User: The target is the HMA domain of the cadmium, zinc and cobalt-transporting ATPase from Bacillus subtilis.

Target sequence: VKQEYVLDGLDCSNCARKIENGVKGIKGINGCAVNFAASTLTVSADGKEEQWVTNKVEKKVKSIDPHVT

Starting nanobody, numbered sequentially: QVQLQESGGGLVQPGGSLRLSCAASGFTFSDYLMSWVRQAPEKGLEWVSTISRKGDHTYYKDSVKGRFTVSRDNAKNTLYLQMNSLKPEDAAQYYCARPRFLLYNLGGHDYDLRGQGTQVTVSS

Predicted structure:
């Protein structure tokens, strides 16, 4: 599945880089990219359900920047 | 009570404009991303647009980019959709919707609140 999430409240390019790297590290994630200007995160996870991906990504994002929703 | 109420729909000719409003009550409006979705007869819900909590980022379905503008006024608890250059394919019941999850998936339909909708009809 391929998902695009809003990273509302993302105001730091370092935080964007940490989020991208952290999400790439989740087992089962094939790839991801943060677009800092648009405040979005694109995630690919072949063979995974949408809700599984959302749960994993949300936990990772909050652990890196609790400001982001 | 928690509520969303849409207004501003109507009949317009192709190329015309409408401005939709959505009044929110019973919750802290400024804490939520908000979306516009629409539904034509015998079709599923279709995502149209999403706006960030502060209104500083806006997102659109490709087919409405450049024609529709989403905005919000957090002091008035109101969400807006300015629709210009309307086409027959834009005719639908339009709803404002509040995403269920903290992390919002663009184009998703997982909303925990939406209003009754307002009808947009485009005819020549």

Model: Every structure and binding outcome here is computed from a model of the interface, not measured.

User: Is S52N with Y104F, N105L and H109D expected to enhance or reduce affinity?

Model: Probably to reduce it, so the start remains the running best. Binder Asn52 gains a hydrogen bond to target Asp8, and Phe104 adds packing on target Val6. Leu105 reaches target Glu50 but loses asparagine's hydrogen bond to the target's Glu4 backbone, while position 109 makes no lasting contact. No single change can be blamed.

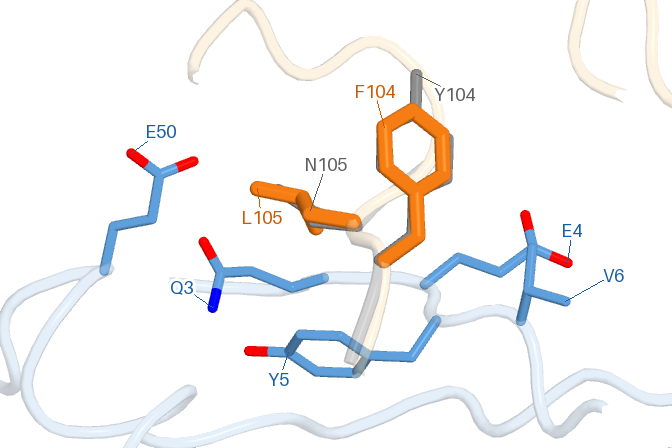
N105L and Y104F beside target Gln3 to Val6 and Glu50, with old side chains gray, new ones orange and target residues blue. Here and below, any dashes link polar atoms that lie close in one sampled model; the text goes by what most predictions agree on, which may be fewer bonds.

User: Do R53M, Y59M, L102Y and L103K make a weaker binder?

Model: Yes, it is predicted to be far weaker, with no reliable pose. Binder Arg53 had a salt bridge to target Asp8, which methionine cannot form. Tyr59 lay against target Val6 and Thr40, Leu102 against Glu58, and Leu103 against Tyr5, Val57 and Glu58. Losing the bridge and putting lysine on a largely hydrophobic patch may both hurt.

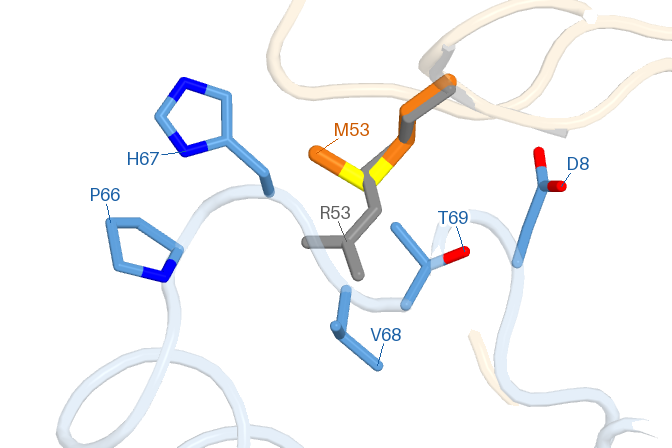
R53M near target Asp8 and Pro66 to Thr69, with the old binder laid onto the new pose.

User: Do H57R, L103I, N105L and L106E leave binding intact?

Model: No, they impair predicted binding. Binder Arg57 keeps histidine's hydrogen bonds, but the pose shifts and CDR3 slips by one residue. The backbone bonds to target Val6 and Glu4 pass from binder positions 104 and 106 to 103 and 105. Glu106 has no stable contact, perhaps because its charge suits neither target Glu4 nor Val6.

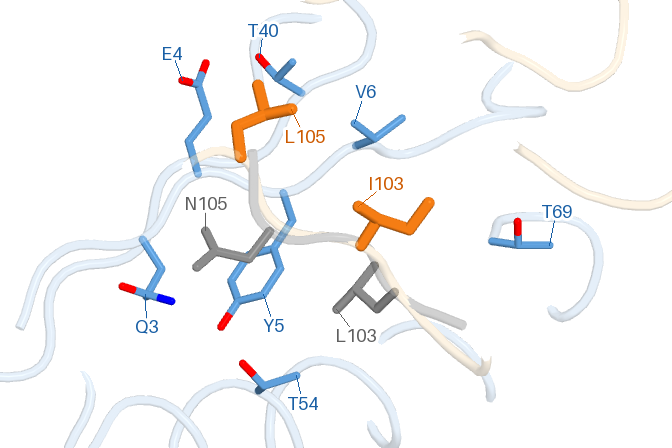
L103I and N105L with target Gln3 to Val6, Thr40, Thr54 and Thr69.

User: What is the expected effect of N105H?

Model: Essentially none is expected. Binder His105 still rests on target Gln3 and Tyr5, and hydrogen-bonds to Gln3 instead of the Glu4 backbone, apparently an even trade.

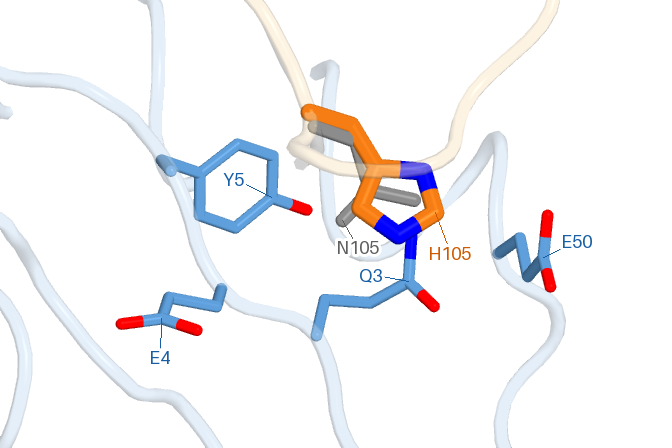
N105H beside target Gln3, Glu4, Tyr5 and Glu50.

User: Is the S52Y variant an upgrade or a downgrade?

Model: A large predicted downgrade, with no dependable placement on the target. Binder Ser52 only grazes target Asp8, but it adjoins the binder's Arg53, so a bulky ring may crowd that part of the interface.

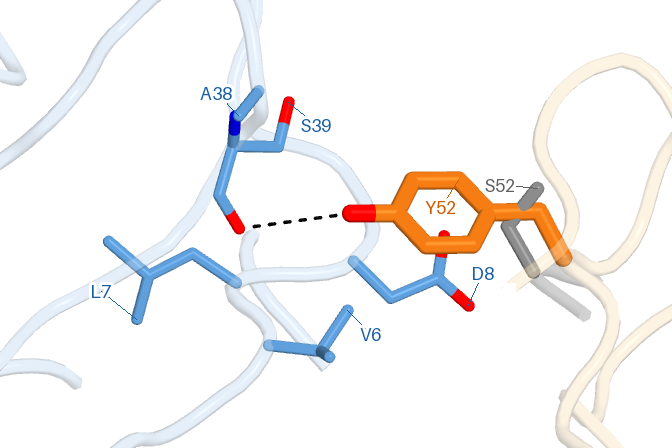
S52Y near target Val6 to Asp8, Ala38 and Ser39.

User: Judge P99A, L102A, Y104F and N105L together: does binding drop?

Model: No, predicted binding climbs, and this becomes the running best. Binder Phe104 keeps its backbone bond to target Val6 and adds packing there, while Leu105 lies on target Gln3 and Tyr5. Ala102 largely withdraws from target Glu58, and position 99 has no lasting contact either way. Y104F and N105L were also in the first variant, so the alanines may matter, perhaps by letting the loop settle, but no change is isolated.

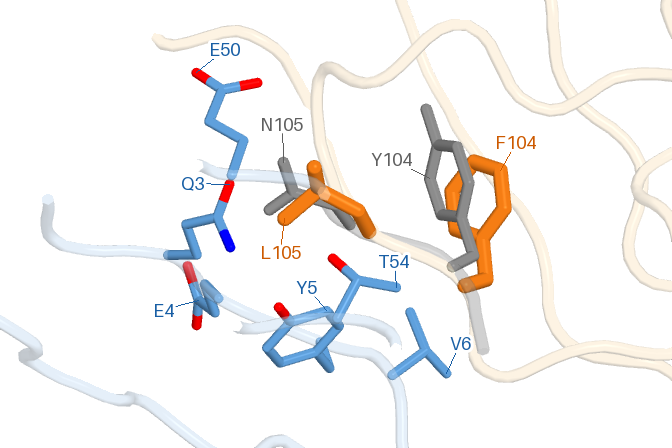
N105L and Y104F against target Gln3 to Val6, Glu50 and Thr54.

User: On that design, are Y59W, A102Y, F104Y and L105H expected to enhance or reduce affinity?

Model: They are expected to reduce it sharply, and no convincing pose emerges. Tyr104 and His105 were tolerated together earlier, so suspicion falls on the other changes. Tryptophan lacks the hydroxyl with which binder Tyr59 probably bonds to the target's Ala38 backbone, and Tyr102 adds bulk near target Glu58.

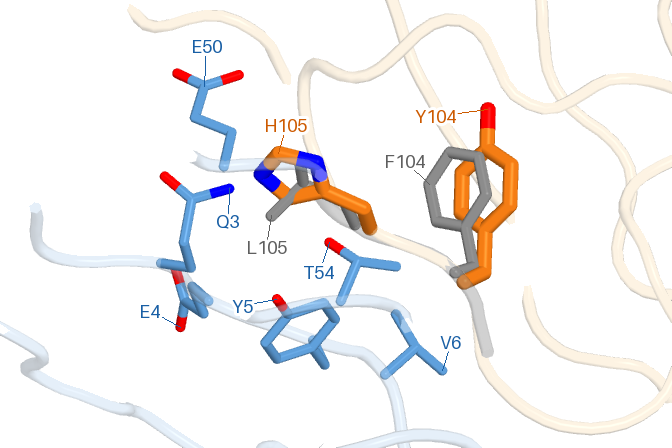
L105H and F104Y with target Gln3 to Val6, Glu50 and Thr54.

User: Do R53N, H57Q, L103Y and F104Q weaken the binder?

Model: Yes, greatly in the prediction, which finds no trustworthy pose. The binder gives up Arg53's charge at target Asp8, His57's ring at target Ala38 and Ser39, and Phe104's ring at target Val6. Tyrosine may also be too large for Leu103's site. These effects cannot be separated.

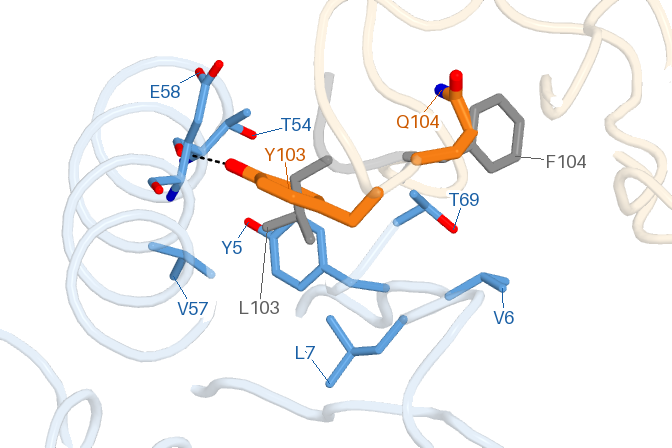
L103Y and F104Q near target Tyr5, Val6, Val57 and Glu58.

User: Does binding survive Y59V, A102R, L105M and L106Y?

Model: No, modelled binding is badly impaired and the pose is uncertain. Binder Tyr59 and Leu106 both covered target Val6; valine may be too short for the first role and tyrosine too large for the second. The changes at 102, near target Glu58, and 105, on target Gln3 and Tyr5, could also contribute.

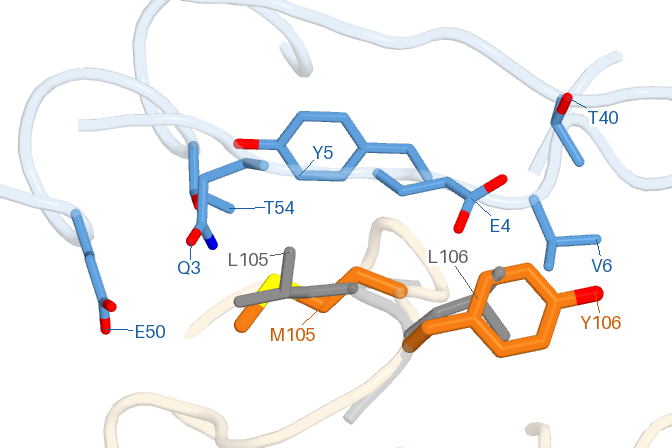
L105M and L106Y near target Gln3 to Val6, Thr40 and Glu50.

User: What should I expect from L33E, R53I, Y59W and L105N?

Model: Binding is expected to diminish greatly, with no credible pose. Binder Leu33 touched target Asp8, so glutamate there may repel it just as Arg53's positive charge disappears. The variant also replaces Tyr59 on target Val6 and Leu105 on target Tyr5.

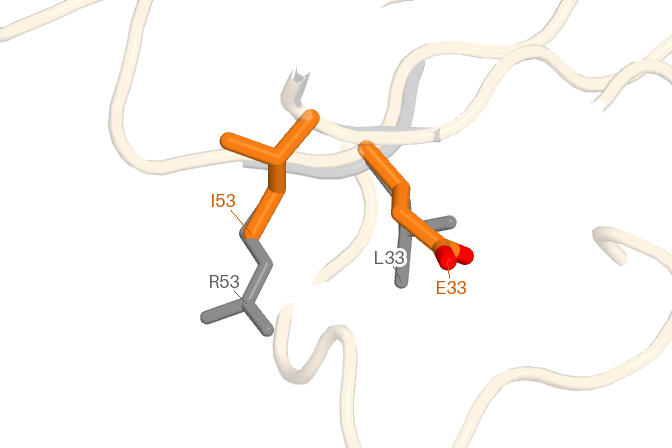
R53I and L33E, with the old binder laid onto the new pose and no target residue close enough to draw.

User: Is R100K with L103I, F104L and L105G an upgrade or a downgrade?

Model: A steep predicted downgrade. The pose shifts: binder Leu104 pairs with target Glu4 instead of Val6, taking over Leu106's backbone bond. Ile103 leaves target Val57 and Glu58, Gly105 loses contact, and His57 loses its packing, although Lys100 gains a backbone bond to target Thr69. Both variants containing L103I slip, hinting that isoleucine's branching fits poorly, though neither isolates it.

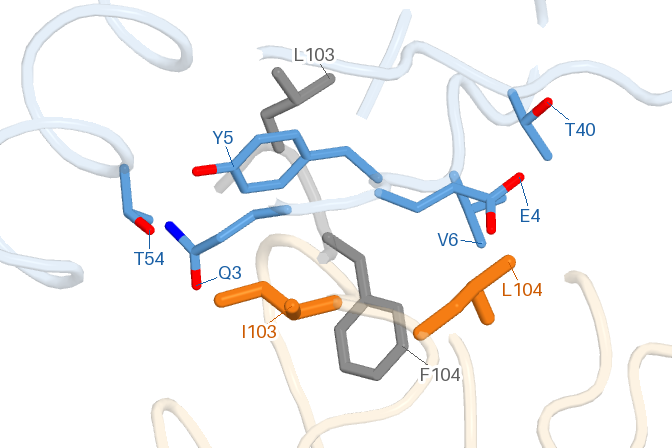
L103I and F104L near target Gln3 to Val6 and Thr54, with the old binder laid onto the new pose.

User: Judge S52N alone: does binding drop?

Model: No, predicted binding holds steady, and the change is not kept. Binder Asn52 hydrogen-bonds to target Asp8, which serine only brushed, and binder Asp56 no longer sits near that like charge. Phe104's lost packing on target Val6 may offset this.

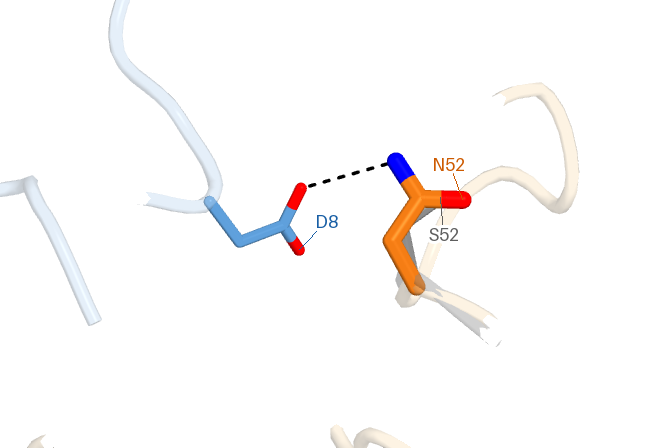
S52N beside target Asp8.

User: Is H109D expected to enhance or reduce affinity?

Model: It is expected to do neither. This CDR3 position has no persistent target contact with either side chain, and the running best stays.

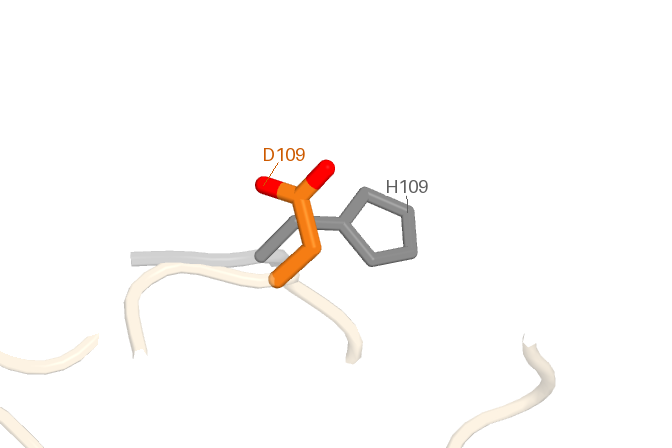
H109D, with no target residue close enough to draw.

User: Does H57R make a weaker binder?

Model: Yes, slightly weaker in the prediction. Binder Arg57 gains hydrogen bonds to target Ser39 and the Ala37 backbone, but loses histidine's packing on Ala38, and Phe104's packing on target Val6 also goes. The new bonds may not repay those losses.

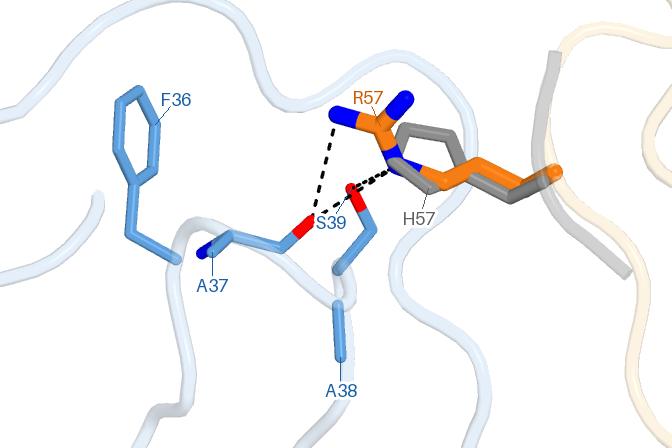
H57R beside target Phe36 to Ser39.

User: Do S52R and L106G leave binding intact?

Model: No, they severely impair predicted binding. Binder Arg52 gains a salt bridge to target Asp8, but the pose shifts and His57 leaves target Ala38 and Ser39. Gly106 loses leucine's backbone bond to target Glu4 and its packing on Glu4 and Val6. Crowding at 52, lost anchoring at 106, or both could be responsible.

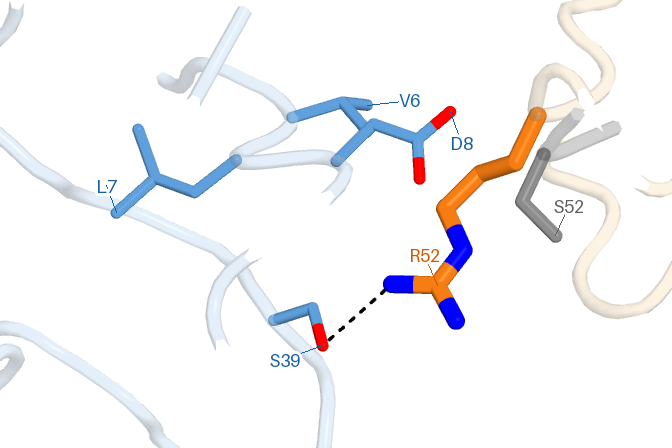
S52R with target Val6, Leu7, Asp8 and Ser39.

User: What is the expected effect of F101R?

Model: It is expected to enhance binding, and it joins the running best. Binder Phe101 hardly reached target Glu58, Arg101 has no stable contact, and Phe104 loses packing on target Val6, so the contacts do not explain the gain. Longer-range attraction to the target's acidic residues is one possibility.

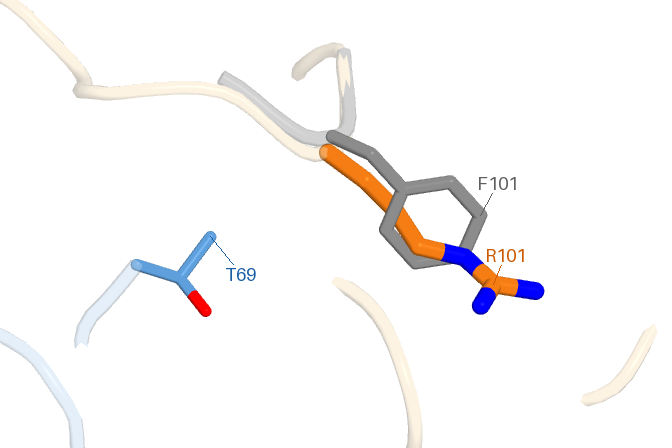
F101R near target Thr69.

User: Is S52N with D110N an upgrade or a downgrade?

Model: A slight predicted upgrade, and both are carried forward. Binder Asn52 again bonds to target Asp8, Asp56 is no longer near that charge, and Phe104 regains its packing on target Val6. Arg53 loses packing on Asp8, and His57 a hydrogen bond to target Ser39. Position 110 makes no lasting contact, but since S52N alone was neutral earlier, removing a negative charge may help.

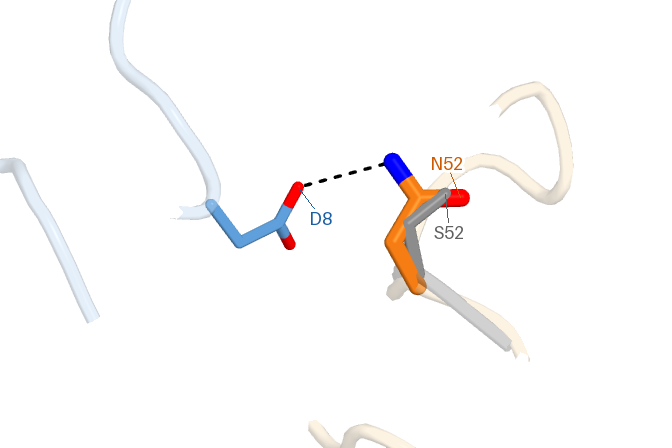
S52N next to target Asp8.

User: Judge A102Y: does binding drop?

Model: Yes, predicted binding drops, so alanine stays. Binder Tyr102 presses on target Glu58, which alanine scarcely reached, and the Arg53 and His57 contacts just lost return. These gains do not explain the drop; the ring might strain the loop.

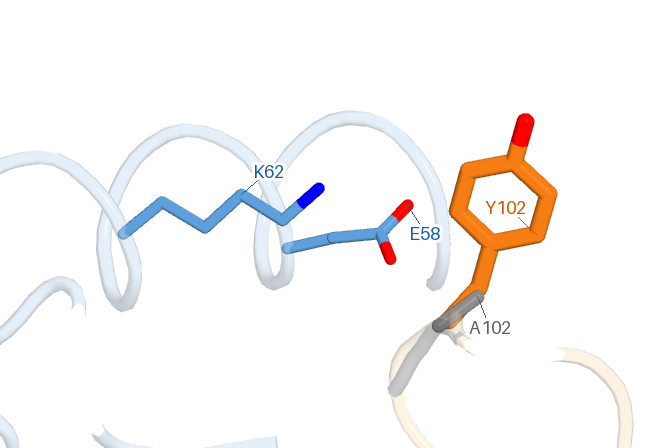
A102Y near target Glu58 and Lys62.

User: Which design is best overall?

Model: The one carrying S52N, P99A, F101R, L102A, Y104F, N105L and D110N. It is predicted to bind far better than the start, with a confidently modelled interface.

Final sequence: QVQLQESGGGLVQPGGSLRLSCAASGFTFSDYLMSWVRQAPEKGLEWVSTINRKGDHTYYKDSVKGRFTVSRDNAKNTLYLQMNSLKPEDAAQYYCARARRALFLLGGHNYDLRGQGTQVTVSS

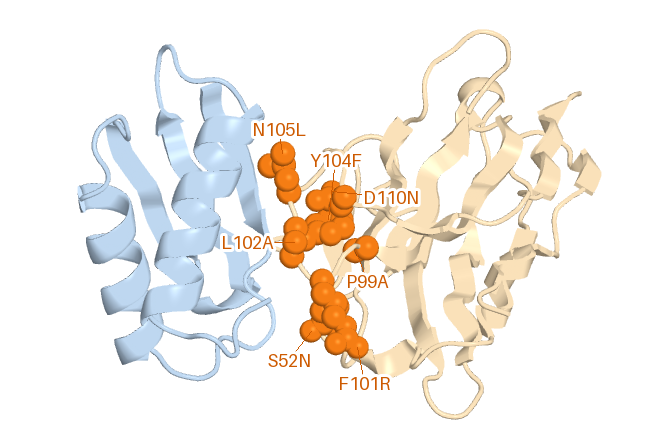
The final complex, with the target pale blue, the binder pale orange and side chains that differ from the start as orange spheres.

User: What does this target want from a binder?

Model: The predictions favor a hydrophobic CDR3 stretch paired with the target's strand, with binder Phe104 and Leu106 making backbone bonds to target Val6 and Glu4. Leu103 covers target Tyr5, Val57 and Glu58. Leu105 lies on target Gln3 and Tyr5, where asparagine and histidine also fit.

Around target Asp8, they favor a positive Arg53, a compact hydrogen-bonding residue at 52 and a nonpolar Leu33. Nearby, binder His57 rests on target Ala38 and Ser39, and Tyr59 on target Val6 and Thr40. At the binder's margins, they favor arginine at 101 and alanine over tyrosine at 102.

They disfavor bulk at 52 and, mildly, arginine at 57. On evidence from combined changes only, they also disfavor replacing Arg53, Tyr59, Leu103 or Leu106, or shifting the strand pairing, even when new contacts appear.